Interviewer: The target is phenylacetate-coenzyme A ligase from a Clostridiales bacterium: MDKVKGRSDDMLKIRGVNVFPSQIESVIVGNDKIGGHYQLVVRREGFADTLEVKVELVDAKILESFQDIEKLKKDLQHNLETVLGIQCKITILEPKTLERFVGKAQRIVDLRSK

The starting antibody Fv, numbered sequentially along each chain, is: VH: QVQLQESGPGLVAPSQSLSITCTVSGFSLTDLVINWVRQPPGKGLEWLGMIKSKGDAHYNSALKSRLSISKDNSKSQVFLKMNSLHTDDTARYYCARLLEGPKSYWGQGTTLTVSS VL: DIVLTQSPASLSASVGETVTITCRASGNVYNLLAWYQQKQGKSPQLLVYSASYLGDGVPSRFSGSGSGTQYSLKINSLQPEDFGSYYCQHAWSGSVTFGGGTKLEIK

A model of the two together, with the target as the first chain:
Amino acid sequence: MDKVKGRSDDMLKIRGVNVFPSQIESVIVGNDKIGGHYQLVVRREGFADTLEVKVELVDAKILESFQDIEKLKKDLQHNLETVLGIQCKITILEPKTLERFVGKAQRIVDLRSK
Amino acid sequence: QVQLQESGPGLVAPSQSLSITCTVSGFSLTDLVINWVRQPPGKGLEWLGMIKSKGDAHYNSALKSRLSISKDNSKSQVFLKMNSLHTDDTARYYCARLLEGPKSYWGQGTTLTVSS
Amino acid sequence: DIVLTQSPASLSASVGETVTITCRASGNVYNLLAWYQQKQGKSPQLLVYSASYLGDGVPSRFSGSGSGTQYSLKINSLQPEDFGSYYCQHAWSGSVTFGGGTKLEIK
């Protein structure tokens, strides 16, 4: 019998919706223009929480096309909203820009509860 | 207590239009994605489309030319419209929250019969 | 669009048996695959999300597994309430698709 993975210590609650970083990882891994490194930033903006997903390109040459970057953002935003049920902000970064983290919780910057 | 409830006309003639309303309670519709799914009698589930939090919609490509999904956040209602009905559109119509998470939320569905 | 093919289309089994239902995707869905149960005349209910996590309140006799293009739902020690239809569903690539379904009937 396969064991069900635990989920409680990975979960974010954003606008009443449970958000799991593993869902976001699945979308990221499925995109061949994006590396595996990401950062999640959660903020309270006015009356609503926001989720920003920061990802790195695998190849900096993609930055040379405004149209390719805009398509990538729209595709990621749409795919994430389909999976998560909430809208995210996407920030696309050059390769090797994000700090390298060991665990999923270290990839989360939650600015709401300060 | 999250609830979704569909209401629709029940019976519609071919070539006419369908309008079904999904009323959402227990959630703020402003922040949510709502899906429409149908099921013909004795057949499987077919996704029709979704409305995203900001109100733009995405449709099943096979049905896109006949579908329109919209919402009114202040009334907590999502609307499904389908034009040019034919008898193959006879089905139970659901609104749902189809999340990659531990819960999904489905209405009870409303039956549409398309018959002369 | 990614097509989900379920097998078998129908299955007869006795209470107490263990059954496995499969879902093959025409392309990688990256574990963004859910399983639903639907009893006659009722709305579908979530069993498994993200390939292998149980939904809230789902008995542990259900389990999901798989990766890439091949996924399975296993039901250990079938109970009378487990008979009905089962659907896989993916949400990868910005659209939602259901498999064709598997009808599980009592033998």

The structures and effects discussed here are computed predictions, plausible but unverified by measurement.

With heavy Pro102 to Ser, does the binder become less sticky toward the target?

Designer: No, it is predicted to become much stickier. Both residues lie against target Phe20, while nearby heavy Glu100 trades its packing on target Gln23 and Val83 for Val17 and loses a hydrogen bond to Gln23. Removing proline's rigid ring may let CDR-H3 settle differently. The serine is carried forward.

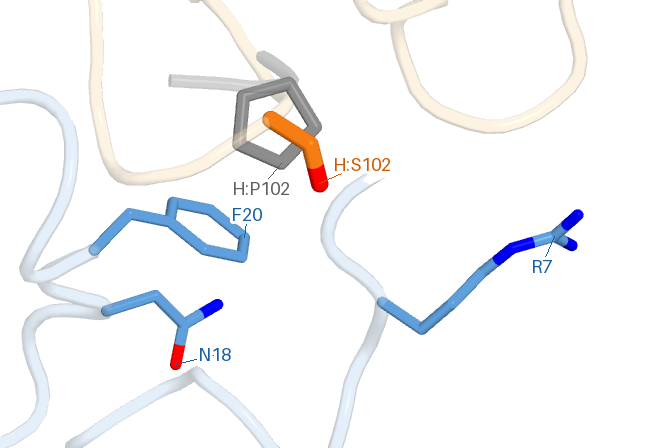
Heavy Pro102 to Ser, with the old side chain gray, the new one orange, and target Arg7, Asn18 and Phe20 blue. Here and below, any dashes link polar atoms that lie close in one sampled model; the description keeps to bonds found in a majority of the models.

Interviewer: Does combining heavy Lys52 to His, heavy Glu100 to Phe and light Tyr53 to Trp leave affinity intact?

Designer: No, predicted affinity drops. The histidine hydrogen-bonds to target Thr82 instead of His78, the phenylalanine gives up target Val17, and the tryptophan only grazes the target loop where tyrosine rests on Lys5 and Gly6. Heavy Val33 also loses its backbone bond to target Gly85. No single replacement can be blamed.

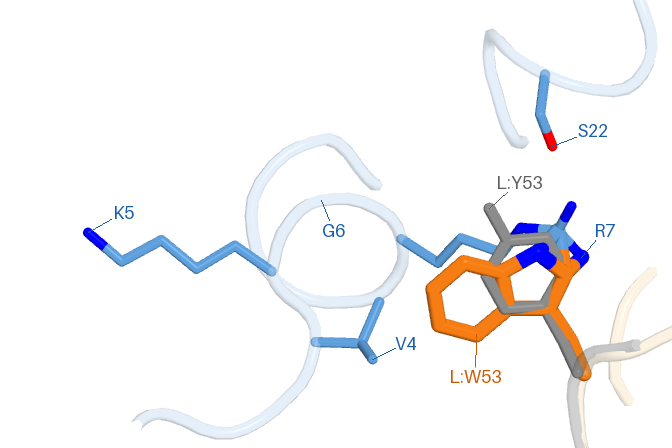
Light Tyr53 to Trp, near target Lys5, Gly6 and Arg7.

Interviewer: Do heavy Lys52 to Leu, light Leu32 to Phe and light Tyr53 to Phe weaken binding?

Designer: Yes, greatly, according to the prediction, and no reliable bound arrangement emerges. Leucine cannot make the lysine's hydrogen bond to target His78, and a ring at light position 32 may crowd target Ser26 and Val83, but those are inferences from the old contacts.

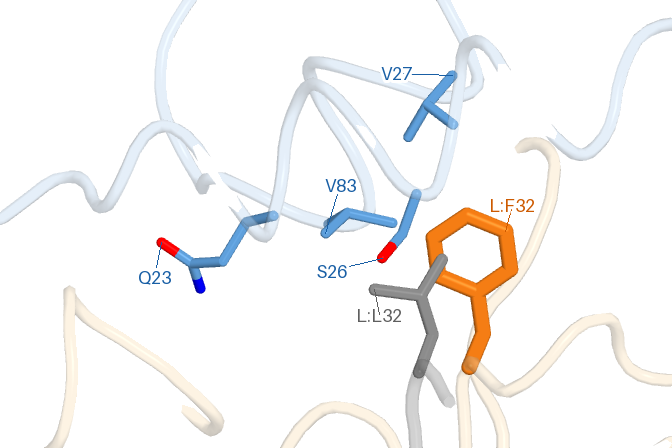
Light Leu32 to Phe, near target Gln23, Ser26, Val27 and Val83.

Interviewer: Is the variant with light Tyr30 to Ile, light Ser52 to Ala and light Ser93 to Gly less sticky?

Designer: Yes, it is predicted to be. Isoleucine keeps the backbone hydrogen bond to target Ser26 and the contact with Gly30, but misses Val29, which tyrosine reaches. The other two positions have little or no contact either way, so the loss of the CDR-L1 ring is a plausible cause, though not an isolated one.

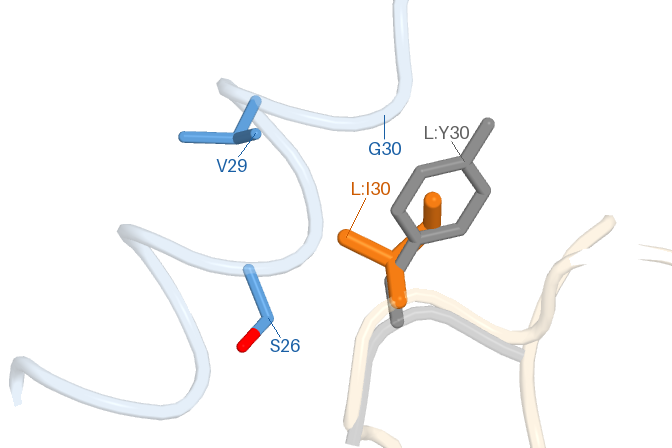
Light Tyr30 to Ile, near target Ser26, Val29 and Gly30.

Interviewer: Does light Leu32 to Tyr alone leave affinity intact?

Designer: No, computed affinity falls sharply, and the binder's placement becomes uncertain. This CDR-L1 leucine nestles against target Ser26 and Val83, both in helices. The space there seems to suit a compact aliphatic side chain better than a long, rigid aromatic one.

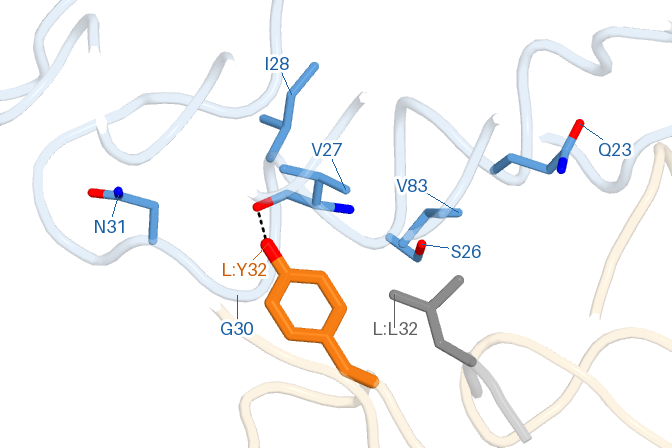
Light Leu32 to Tyr, near target Gln23, Ser26, Val27 and Val83.

Interviewer: Does heavy Arg97 to Lys weaken binding?

Designer: Yes, predicted binding weakens. This CDR-H3 arginine hydrogen-bonds to the backbone of target Gly85, whereas lysine leans on target Val17. Both are positive, so arginine's reach and hydrogen-bonding geometry probably matter. A new bond from heavy Glu100 to the backbone of target Asn18 does not make up the difference.

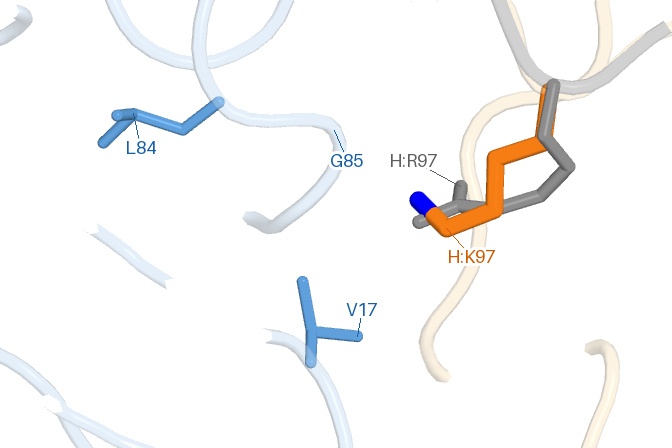
Heavy Arg97 to Lys, near target Val17, Leu84 and Gly85.

Interviewer: With heavy Met50 to Asn, light Tyr30 to Ser and light Tyr49 to Gln, does the binder lose stickiness?

Designer: Yes, it is expected to. Heavy position 50 lets go of target Thr82, and light position 49 now only brushes target Phe20. Light Ser30 hydrogen-bonds to the target backbone at Ser26 and Gly30 but lacks tyrosine's packing. Together, these smaller polar side chains seem to surrender useful hydrophobic contact.

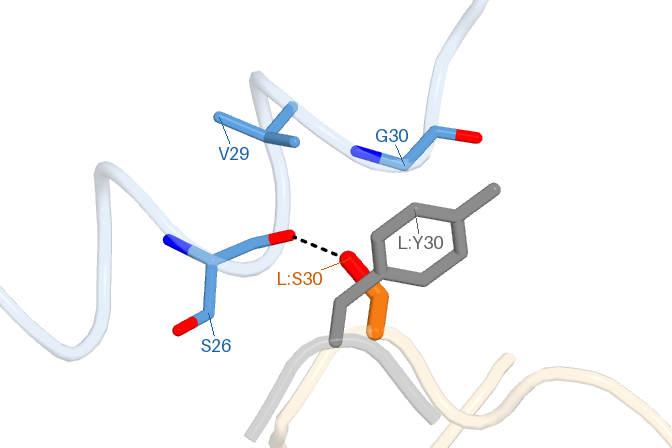
Light Tyr30 to Ser, near target Ser26, Val29 and Gly30.

Interviewer: Does affinity survive heavy Leu32 to Tyr, heavy Glu100 to Gln and light Gly94 to Gln?

Designer: No, predicted affinity drops steeply, leaving no trustworthy complex to inspect. Beforehand, heavy Leu32 scarcely meets the target, heavy Glu100 rests on target Val17, and the backbone of light Gly94 hydrogen-bonds to target His78 and Asn79. A side chain there could obstruct that close approach, although this variant cannot separate the three effects.

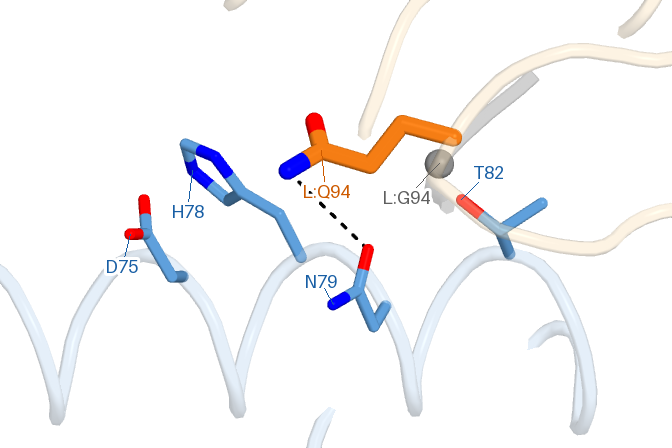
Light Gly94 to Gln, near target Asp75, His78, Asn79 and Thr82.

Interviewer: Do heavy Ser53 to Gly, heavy Gly101 to Lys and light Ser93 to Leu weaken binding?

Designer: Yes, modelled binding is far weaker, and the new contacts cannot be assigned. The variant removes a hydroxyl that bonds to target Glu81, adds a long side chain where heavy Gly101 pairs backbones with target Asn18, and puts more bulk beside target Asn79. Any of these could contribute.

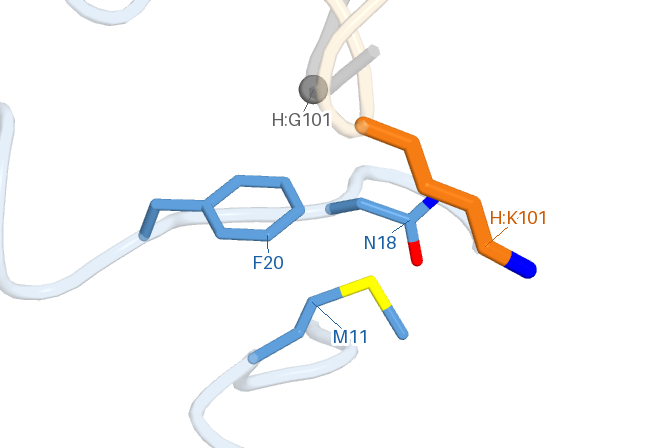
Heavy Gly101 to Lys, near target Met11, Asn18 and Phe20.

Interviewer: Does light Gly94 to His by itself make the binder less sticky?

Designer: Yes, far less in the prediction, which finds no convincing way to seat it. This isolates the CDR-L3 glycine whose backbone bonds to target His78 and Asn79. As with glutamine, there may be no room against the helix, or the loop may need a backbone shape that glycine adopts most easily.

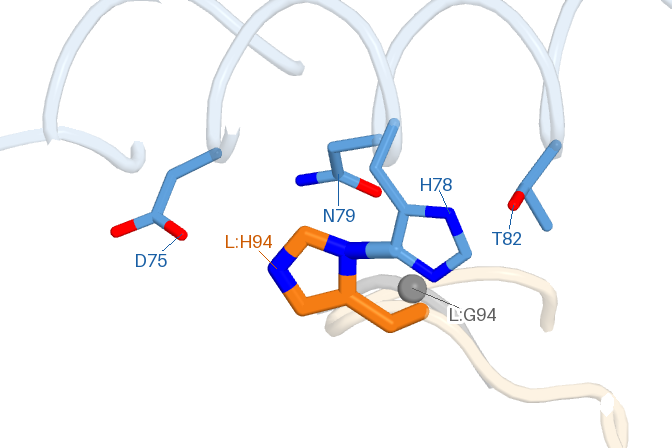
Light Gly94 to His, near target Asp75, His78, Asn79 and Thr82.

Interviewer: Do heavy Lys52 to Tyr, light Trp92 to Phe and light Val96 to Gln leave affinity intact?

Designer: Predicted affinity actually increases. The tyrosine lies along target His78 and Glu81, and heavy Asp56 takes over from the lysine in hydrogen-bonding to His78. Light Gln96 reaches target Thr82, which valine only skims, while light Phe92 keeps the contact with target Gly30. Some contacts go, including heavy Val33's backbone bond to target Gly85. The credit belongs to the group, and this becomes the best design so far.

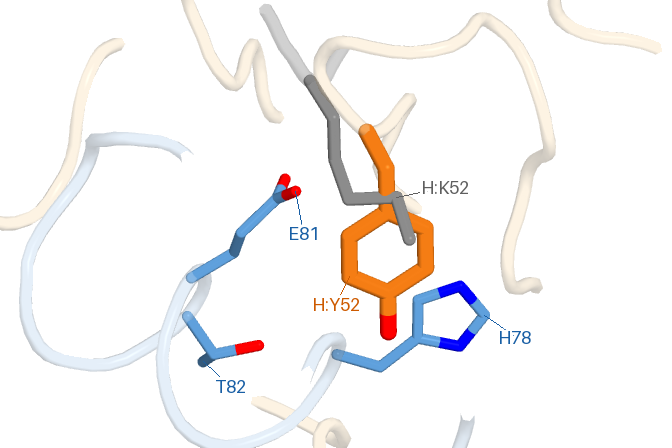
Heavy Lys52 to Tyr, near target His78, Glu81 and Thr82.

Interviewer: Do heavy Glu100 to Gln, light Leu32 to Tyr and light Tyr53 to Glu weaken binding?

Designer: Yes, by a large predicted margin. The glutamine holds on to target Val17, but light Glu53 finds no steady partner. Light Tyr32 meets target Val27 instead of Val83, and neighbouring light Tyr30 loses both target Val29 and its bond to Ser26. That again suggests a ring fits poorly at light position 32.

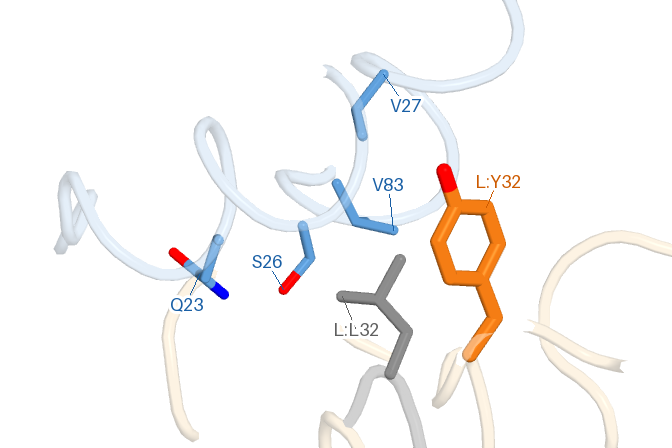
Light Leu32 to Tyr, near target Gln23, Ser26, Val27 and Val83.

Interviewer: With only heavy Leu32 to Tyr, is the binder less sticky?

Designer: No, it is predicted to be about equally sticky. Where leucine just brushes target Gly85, this CDR-H1 tyrosine bonds to the backbone of target Arg15 and touches Ile86. Other contacts appear too, but heavy Arg97 loses its bond to target Gly85, so gains and losses may cancel. The leucine stays.

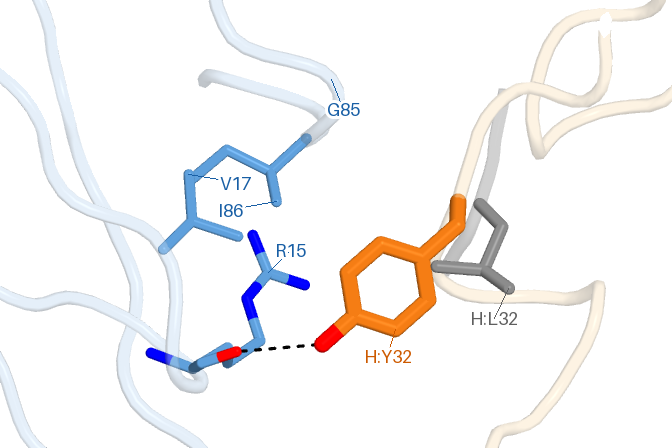
Heavy Leu32 to Tyr, near target Arg15, Val17, Gly85 and Ile86.

Interviewer: Does light Ser52 to Asp leave affinity intact?

Designer: Yes, computed affinity is essentially unchanged. Serine has no lasting contact, while aspartate forms a salt bridge with target Lys5. The cost of pulling water away from both charges may offset their attraction. The replacement is not kept.

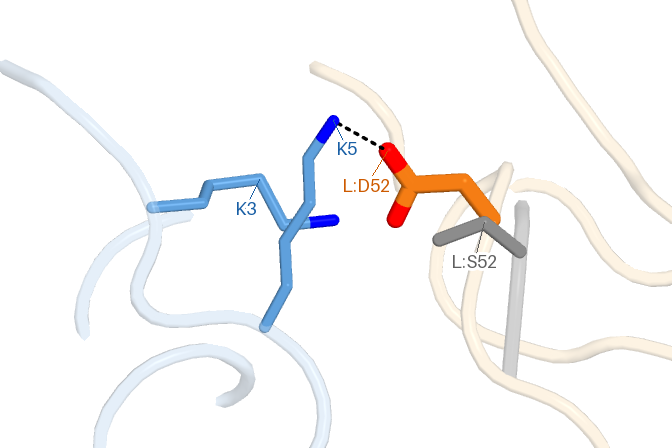
Light Ser52 to Asp, near target Lys3 and Lys5.

Interviewer: Do light Tyr49 to Phe and light Ser93 to Gly weaken binding?

Designer: No, they are predicted to strengthen it. The framework ring at light position 49 still meets target Phe20 without its hydroxyl, and glycine, like serine, hardly touches target Asn79. Light Tyr53 gains a hydrogen bond to target Ser22 and heavy Asp56 settles against target His78, while heavy Asp31 loses its salt bridge to target Arg15. These contacts do not clearly explain the gain. Both replacements join the best design so far.

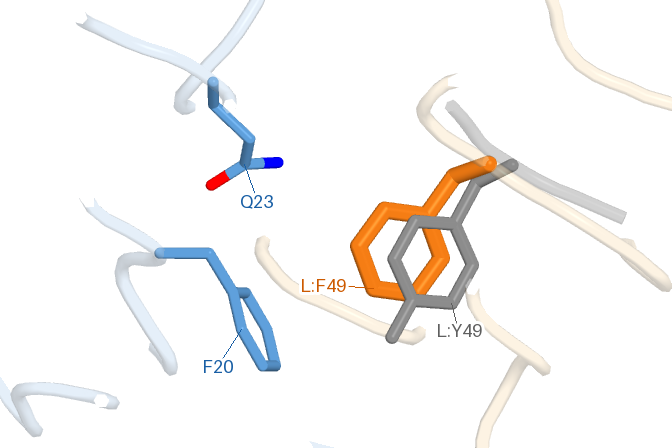
Light Tyr49 to Phe, near target Phe20 and Gln23.

Interviewer: Does heavy Tyr52 to Phe make the binder less sticky?

Designer: No, modelled stickiness is about the same. The hydrogen bond to target Thr82 goes, but the ring still covers target His78 and Glu81, and heavy His58 picks up a bond to that histidine. The hydroxyl appears dispensable, though the tyrosine is retained.

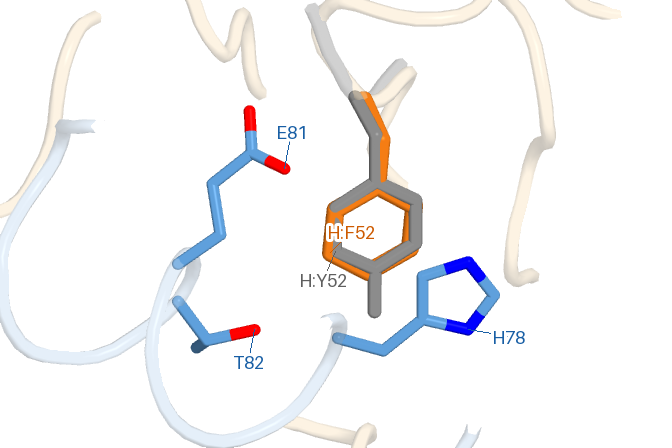
Heavy Tyr52 to Phe, near target His78, Glu81 and Thr82.

Interviewer: Is affinity intact after heavy Ser53 to Asp?

Designer: Yes, predicted affinity holds roughly steady. This CDR-H2 position loses its side-chain bond to target Glu81 but keeps the backbone one, which may be enough. Heavy Asp31 regains its salt bridge with target Arg15, while heavy Lys54 leaves target Gln87. The serine stays.

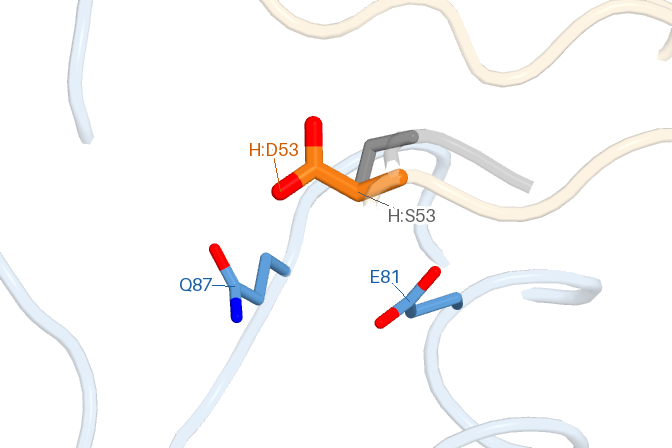
Heavy Ser53 to Asp, near target Glu81 and Gln87.

Interviewer: Does light Gly93 to Arg weaken binding?

Designer: No, predicted binding looks unaffected. Glycine grazes target Asn79, and arginine adds only a glancing contact with target Gly30, so its long side chain probably stays mostly in solvent. It is not carried forward.

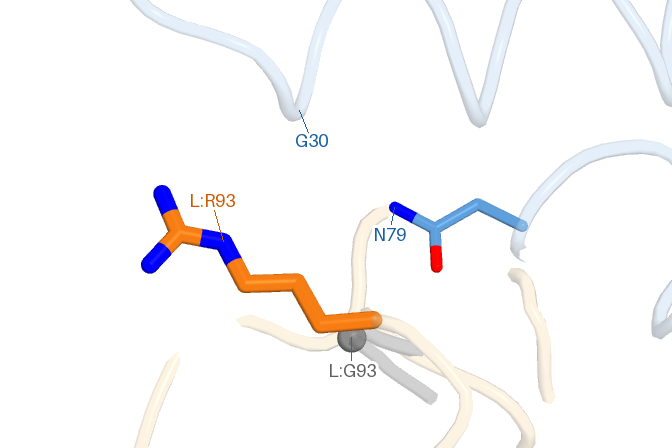
Light Gly93 to Arg, near target Gly30 and Asn79.

Interviewer: Which design comes out best overall?

Designer: The one carrying heavy Lys52 to Tyr and Pro102 to Ser, with light Tyr49 to Phe, Trp92 to Phe, Ser93 to Gly and Val96 to Gln. It is predicted to bind far better than the start, with a confidently modelled interface.

Its sequence is: VH: QVQLQESGPGLVAPSQSLSITCTVSGFSLTDLVINWVRQPPGKGLEWLGMIYSKGDAHYNSALKSRLSISKDNSKSQVFLKMNSLHTDDTARYYCARLLEGSKSYWGQGTTLTVSS VL: DIVLTQSPASLSASVGETVTITCRASGNVYNLLAWYQQKQGKSPQLLVFSASYLGDGVPSRFSGSGSGTQYSLKINSLQPEDFGSYYCQHAFGGSQTFGGGTKLEIK

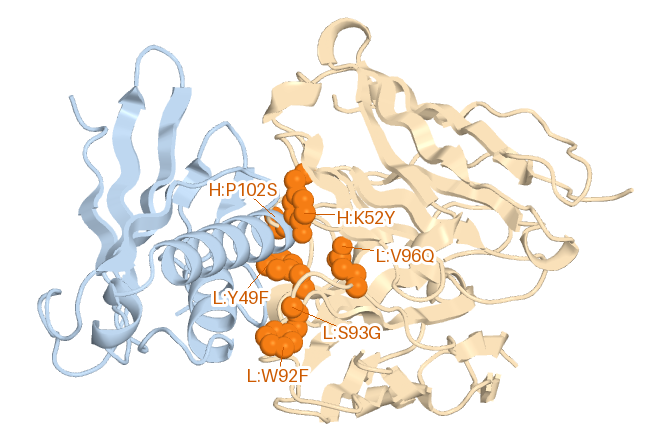
The whole final complex, with the target pale blue, the binder pale orange, and side chains that differ from the start as orange spheres.

Interviewer: What does this target want from a binder?

Designer: Along the target helix bearing His78, Glu81 and Thr82, the predictions favor tyrosine or phenylalanine at heavy position 52, in company with heavy Met50 and light Gln96, and glycine at light position 94 for a close backbone approach. In CDR-H3 they favor serine over proline at heavy position 102, and heavy Arg97 reaching the backbone of target Gly85. They also favor hydrophobic packing, with light Tyr30 on target Val29 and Gly30, compact light Leu32 against target Ser26 and Val83, and a ring at light position 49 on target Phe20.

The clearest things to avoid are an aromatic ring at light position 32 and a bulky side chain at light position 94. Trading several packing residues for smaller polar ones also fares poorly, and an extra salt bridge or hydrogen bond does not by itself promise better predicted binding.